# Variants of an antibody Fv against lipoate–protein ligase

The starting design is an antibody Fv, a pair of heavy-chain and light-chain variable domains, with no reliably placed position on its target, lipoate–protein ligase from Thermoprotei. All structures and outcomes here are computed predictions, unverified by measurement.

Target sequence: MLRKFVFKAKKGLIRVKVDANGTIHEIQITGDFFIYPEEALPLLEKKLIGTPYEKEEVKRAISSFVRENNVQMPFVTEEDFVRAIMGES

Starting design: VH: QVQLQESGPGLVKPSETLSLTCTVSGFSITSSANHWVRQAPGKGLEWLGVILPDGITVYNTPFTSRLTISVDTSKNQFSLKLSSVTAADTAVYYCARWNKRSQYHWGQGTLVTVSS VL: EIVLTQSPDFQSVTPKEKVTITCRASQSVGLLFHWYQQKPDQSPKLLIKHIDELESGIPSRFSGSGSGTDFTLTINSLEAEDAATYYCQQGRQKPLTFGQGTKLEIK

Computed backbone of the complex, before any changes:
Amino acid sequence: MLRKFVFKAKKGLIRVKVDANGTIHEIQITGDFFIYPEEALPLLEKKLIGTPYEKEEVKRAISSFVRENNVQMPFVTEEDFVRAIMGES
Amino acid sequence: QVQLQESGPGLVKPSETLSLTCTVSGFSITSSANHWVRQAPGKGLEWLGVILPDGITVYNTPFTSRLTISVDTSKNQFSLKLSSVTAADTAVYYCARWNKRSQYHWGQGTLVTVSS
Amino acid sequence: EIVLTQSPDFQSVTPKEKVTITCRASQSVGLLFHWYQQKPDQSPKLLIKHIDELESGIPSRFSGSGSGTDFTLTINSLEAEDAATYYCQQGRQKPLTFGQGTKLEIK
Repeated sequence: MLRKFVFKAKKGLIRVKVDANGTIHEIQITGDFFIYPEEALPLLEKKLIGTPYEKEEVKRAISSFVRENNVQMPFVTEEDFVRAIMGES
Repeated sequence: QVQLQESGPGLVKPSETLSLTCTVSGFSITSSANHWVRQAPGKGLEWLGVILPDGITVYNTPFTSRLTISVDTSKNQFSLKLSSVTAADTAVYYCARWNKRSQYHWGQGTLVTVSS
Repeated sequence: EIVLTQSPDFQSVTPKEKVTITCRASQSVGLLFHWYQQKPDQSPKLLIKHIDELESGIPSRFSGSGSGTDFTLTINSLEAEDAATYYCQQGRQKPLTFGQGTKLEIK
């Protein structure tokens, strides 16, 4: 089932296009937020493929990815990404 | 078509400031992290520093007191200044860009010789 | 600072042979690990990003592997044009660092 969300973080927008049926089959995350290392975003998208489309599973996947790759996001939080992916305002 | 081109004086006297400009086309410098890397003759690659899209700079430790990286968004350029140069600063200097979609581009490099 | 140590420093190789270059990191680099090729008087050219992702336009005889701290660049059936210096690079932690380089020459 294809879903599209826009989440307004404190400074920046997170746009998500997610196709999931129990698990995430495809996801695209875009927007005007900052993320470092510069290549982290496509790698995060790849990490999320196959993750159960459930808030706690998405949260665990993001947290694990951020820790393993030393990801910095100056003006958005991990919870902002979780909310954007799950369609929570 | 993305292109990066280094420019500046090829010869700098010891104790003076090395100043280079990277002119970019095919992307906005505010959409990527903009890096400087150098290579002394016959040696390996040395990362100097970066200016991030949010304007934050990060410099390699040996250069923190001598290096300034800056941007001129109206000219789509970013620049390097390295003060108090010695012969050890003789190198080919590269500008490079990396963005959050994992696109990597390098300039062709410019040789800067530090000599009296 | 993450130190990258390549092996060997230099290798003289025969065309069509398999070449293996290793890179060891002083601490884990996650997926932020890349291989570059540099020919004389040229800028570095990205070959492989994120350990094993072949960059567009790079011949399929190049491959990357590894995880954690131990990484390998493999050239299957070396061609004469592959004579170059190869560098590994990590992007996980600033300062960004490169390996010392591996120079390949053709016999």

Residues are numbered sequentially along each chain, not by an antibody scheme.

Trial 1. What does heavy-chain K100V do in CDR-H3, where the lysine has no assignable contacts? Result: It is expected to hurt. The Fv remains unplaced, so contacts cannot explain why.

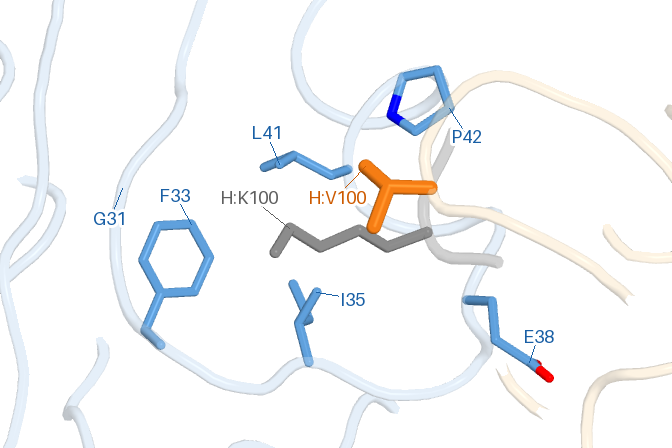
Heavy-chain K100V (old side chain gray, new orange) near target I35, E38 and L41 (blue). The close-ups each come from a single predicted structure, whose polar contacts are dashed; the text goes by what most predictions agree on, which may be fewer bonds.

Trial 2. How does heavy-chain K100G, which removes that same side chain entirely, fare? Result: It is predicted to weaken binding, again without a settled pose. Since valine and glycine both fall short, lysine's length or charge may matter.

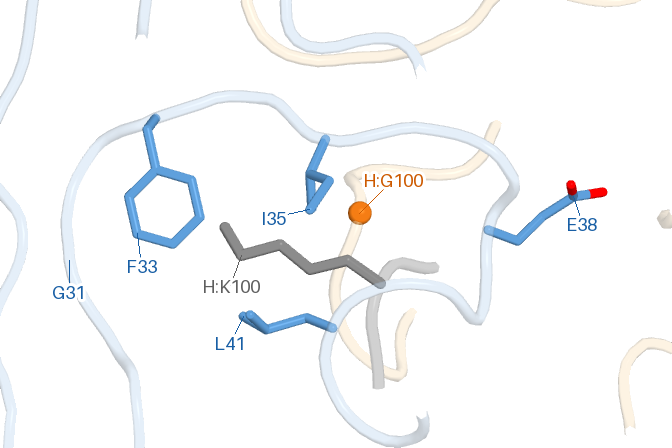
Heavy-chain K100G near target G31, F33 and E38.

Trial 3. Light-chain R92, in CDR-L3, has no clear partners at this stage. What follows from R92Q? Result: The mutation is predicted to be damaging. It removes a positive charge, but placement is too uncertain to identify a cause.

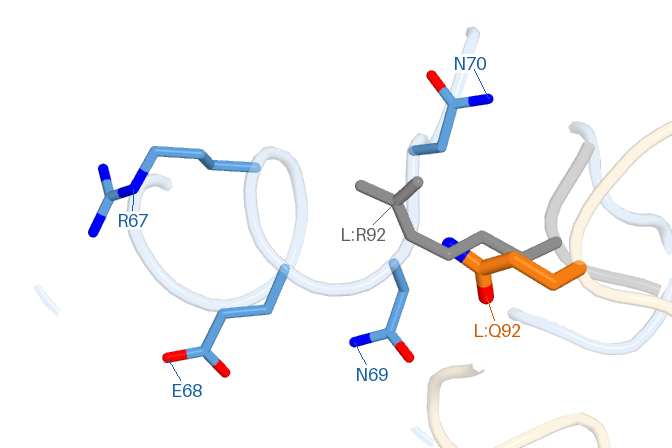
Light-chain R92Q near target R67 through N70.

Trial 4. What about light-chain Q93Y next door, where the glutamine's contacts are equally unclear? Result: Tyrosine is expected to hurt, with no dependable pose to suggest why. The start remains the best design so far.

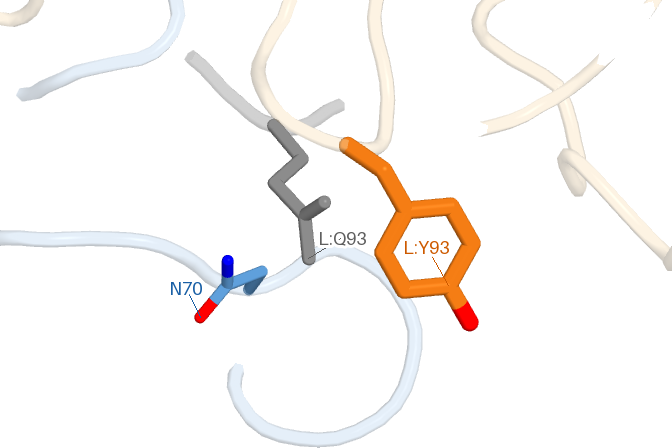
Light-chain Q93Y beside target N70.

Trial 5. What happens when heavy-chain S102A in CDR-H3 accompanies light-chain G91S in CDR-L3, neither site having defined contacts? Result: Together they are predicted to strengthen binding greatly, and both are kept. The Fv now settles on target E39, with heavy-chain A102 resting against it and light-chain S91 hydrogen-bonding to it. A snug, polar setting probably suits this glutamate, though neither mutation can be credited alone.

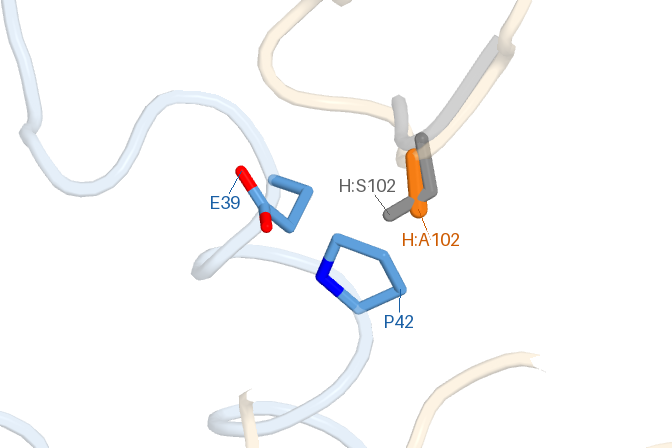
Heavy-chain S102A beside target E39 and P42.

Trial 6. Light-chain Q93 now just grazes target N70. What does shortening it through Q93N do? Result: This is predicted to be advantageous and is carried forward. Asparagine hydrogen-bonds to target N70, suggesting that its amide is better positioned. That apparently outweighs lost heavy-chain contacts with target E38 and L41.

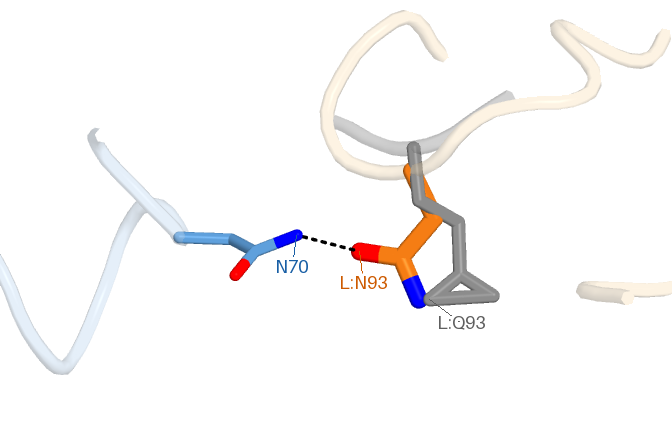
Light-chain Q93N beside target N70.

Trial 7. Light-chain E53, in CDR-L2, forms a salt bridge with target K46. How does E53W compare? Result: It is expected to help and joins the best design so far. Tryptophan lies against target P42, L43 and K46, while light-chain H50 gains a hydrogen bond to the target E39 backbone. Covering this helix's nonpolar surface is probably worth more than the charge pair.

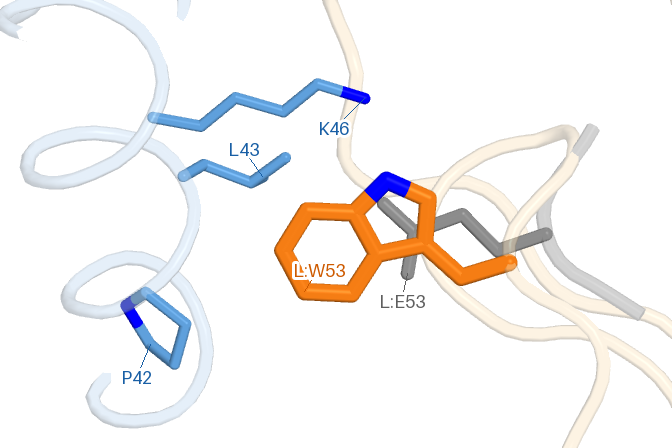
Light-chain E53W with target P42, L43 and K46.

Trial 8. Heavy-chain R101, in CDR-H3, makes a salt bridge with target E45 and a hydrogen bond to the target I29 backbone. What is the effect of R101Y? Result: It is predicted to be very damaging. Tyrosine touches target T30 and L41 but loses both polar interactions, for which packing seems a poor substitute.

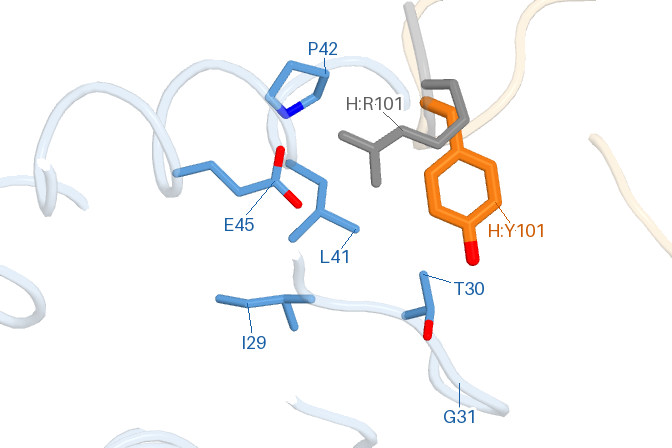
Heavy-chain R101Y with target I29, T30, L41 and E45.

Trial 9. Light-chain N93 hydrogen-bonds to target N70. What does N93Y do here? Result: It is predicted to weaken binding sharply, and the Fv's placement becomes uncertain again. With tyrosine trailing both glutamine and asparagine, this site appears to prefer a compact amide to a bulky ring.

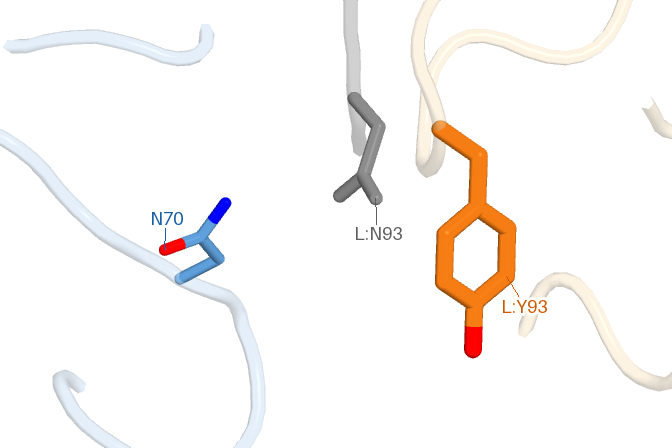
Light-chain N93Y beside target N70.

Trial 10. How does heavy-chain R101W fare, replacing the arginine that engages target I29 and E45? Result: It is expected to hurt considerably. Tryptophan only brushes target E38, L41 and P42. Neither aromatic replacement can pair with the charge on target E45, a likely shared cause.

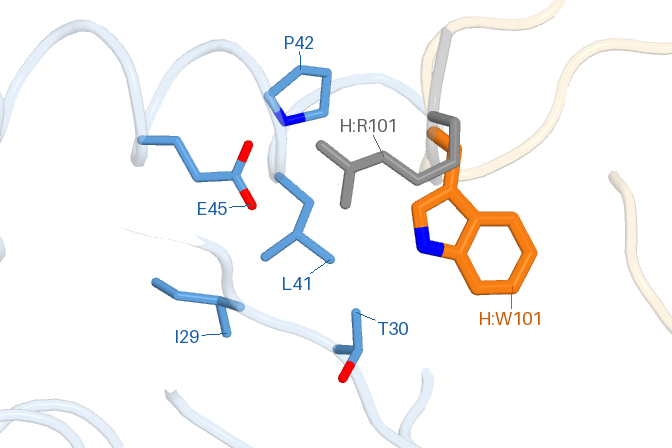
Heavy-chain R101W with target I29, L41, P42 and E45.

Trial 11. Heavy-chain D54, in CDR-H2, sits against target F34 and Y36 and hydrogen-bonds to the latter. What comes of the similarly sized D54N? Result: It is predicted to be highly damaging. Asparagine retains only a glancing contact with target Y36. The charged carboxylate may be the better acceptor for that tyrosine's hydroxyl.

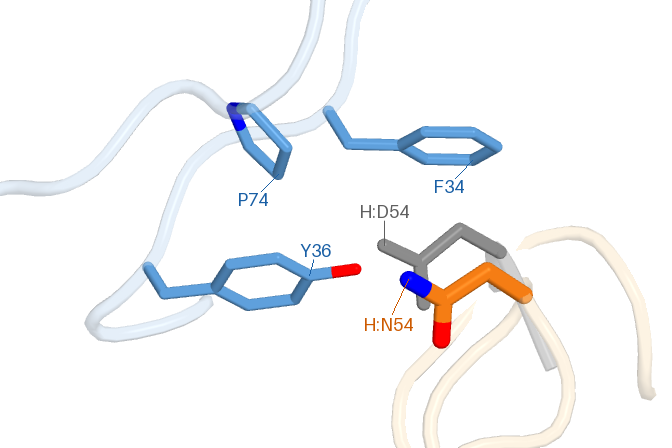
Heavy-chain D54N with target F34, Y36 and P74.

Trial 12. Light-chain L31, in CDR-L1, contacts target L43 and hydrogen-bonds through its backbone to target N69. What does L31V change? Result: Binding is predicted to weaken markedly. Valine keeps both interactions, so local contacts do not explain the drop, although CDR-H3 contacts rearrange around target E38 and E39.

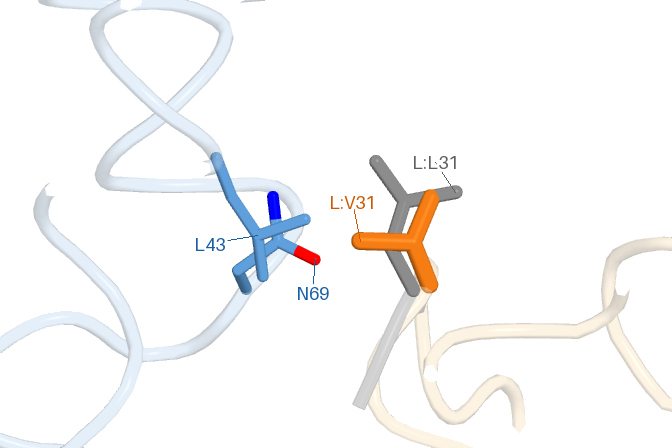
Light-chain L31V with target L43 and N69.

Trial 13. Heavy-chain P53, in CDR-H2, nestles against target F34, Y36 and E38. How does P53E perform? Result: It is expected to hurt. Glutamate still touches target F34 and adds hydrogen bonding to target Y36, but loses contact with target E38. Repulsion between the acids, or loss of proline's rigidity, could be responsible.

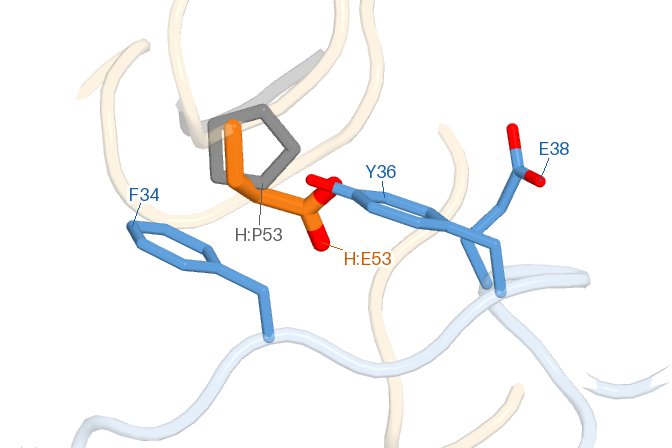
Heavy-chain P53E with target F34, Y36 and E38.

Trial 14. Heavy-chain S31, in CDR-H1, scarcely reaches target E38. What does S31N do? Result: It is predicted to be severely damaging. Asparagine finds no lasting partner, and contacts elsewhere with target E39 and A40 lapse, but this does not readily explain so large an effect.

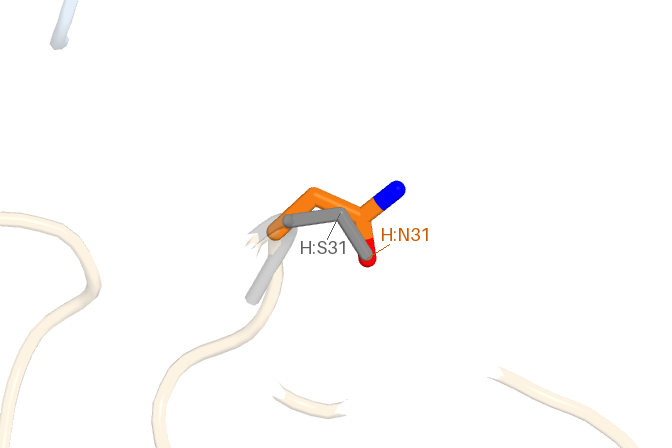
Heavy-chain S31N, with no target residue close enough to draw.

Trial 15. Heavy-chain W98, in CDR-H3, both presses against target E39 and hydrogen-bonds to it. What follows from W98V? Result: It is predicted to strengthen binding and is retained. Valine keeps the packing without the hydrogen bond, while the heavy-chain K100 backbone gains a hydrogen bond to target E38. The smaller side chain may let the loop seat more comfortably.

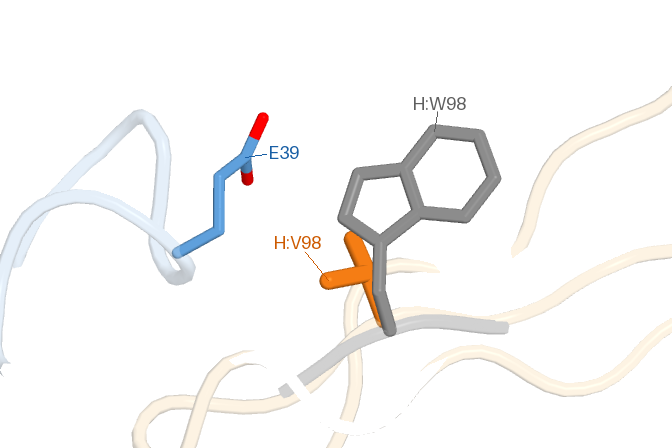
Heavy-chain W98V beside target E39.

Trial 16. Light-chain L32, in CDR-L1, fits among target P37, E39, A40, L43 and N69. What is the outcome of L32G? Result: It is expected to hurt badly. Glycine merely skims target E39, and light-chain H50 and W53 also lose contacts. Removing the leucine probably leaves a gap at the center of the interface.

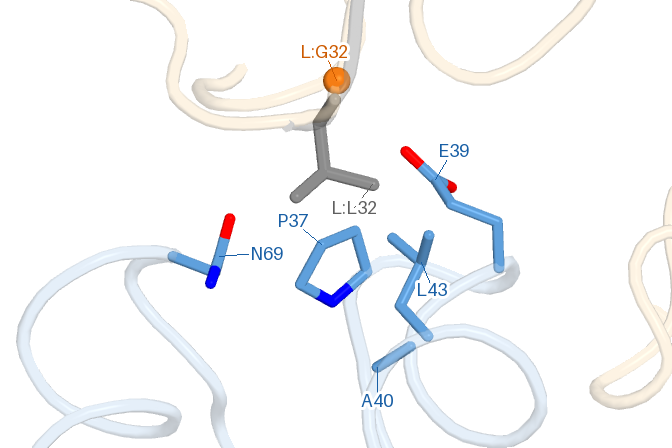
Light-chain L32G with target P37, E39, A40, L43 and N69.

The best design overall comes from trial 15 and carries heavy-chain W98V and S102A with light-chain E53W, G91S and Q93N. Its interface is confidently modelled, and it is predicted to bind far better than the start.

Final design: VH: QVQLQESGPGLVKPSETLSLTCTVSGFSITSSANHWVRQAPGKGLEWLGVILPDGITVYNTPFTSRLTISVDTSKNQFSLKLSSVTAADTAVYYCARVNKRAQYHWGQGTLVTVSS VL: EIVLTQSPDFQSVTPKEKVTITCRASQSVGLLFHWYQQKPDQSPKLLIKHIDWLESGIPSRFSGSGSGTDFTLTINSLEAEDAATYYCQQSRNKPLTFGQGTKLEIK

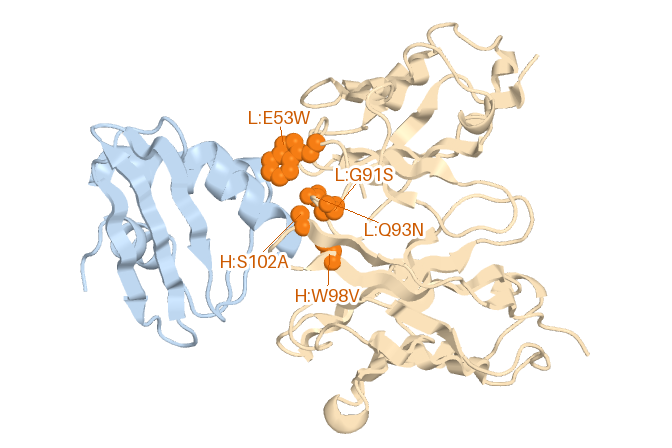
The final complex, with the target pale blue, the binder pale orange and side chains that differ from the start as orange spheres.

The predictions favor a binder that surrounds target E39 with compact side chains: heavy-chain V98 and A102 for packing, and light-chain S91 for hydrogen bonding. The neighboring surface around target L43 calls for substantial hydrophobic groups, supplied by light-chain L31, L32 and W53. Around this core, the favored design pairs positive heavy-chain R101 with target E45, extends heavy-chain K100 to the backbone of target G31 and F33, and sets rigid heavy-chain P53 and acidic D54 against target F34 and Y36. Light-chain R92 reaches the backbone of target R67 and E68, while the short amide of light-chain N93 meets target N70.

The predictions argue against aromatic rings at heavy-chain 101 or light-chain 93, against shrinking the CDR-L1 leucines, and against removing the charges at heavy-chain 54 and 100 or light-chain 92. They also disfavor glutamate at heavy-chain 53 and asparagine at heavy-chain 31.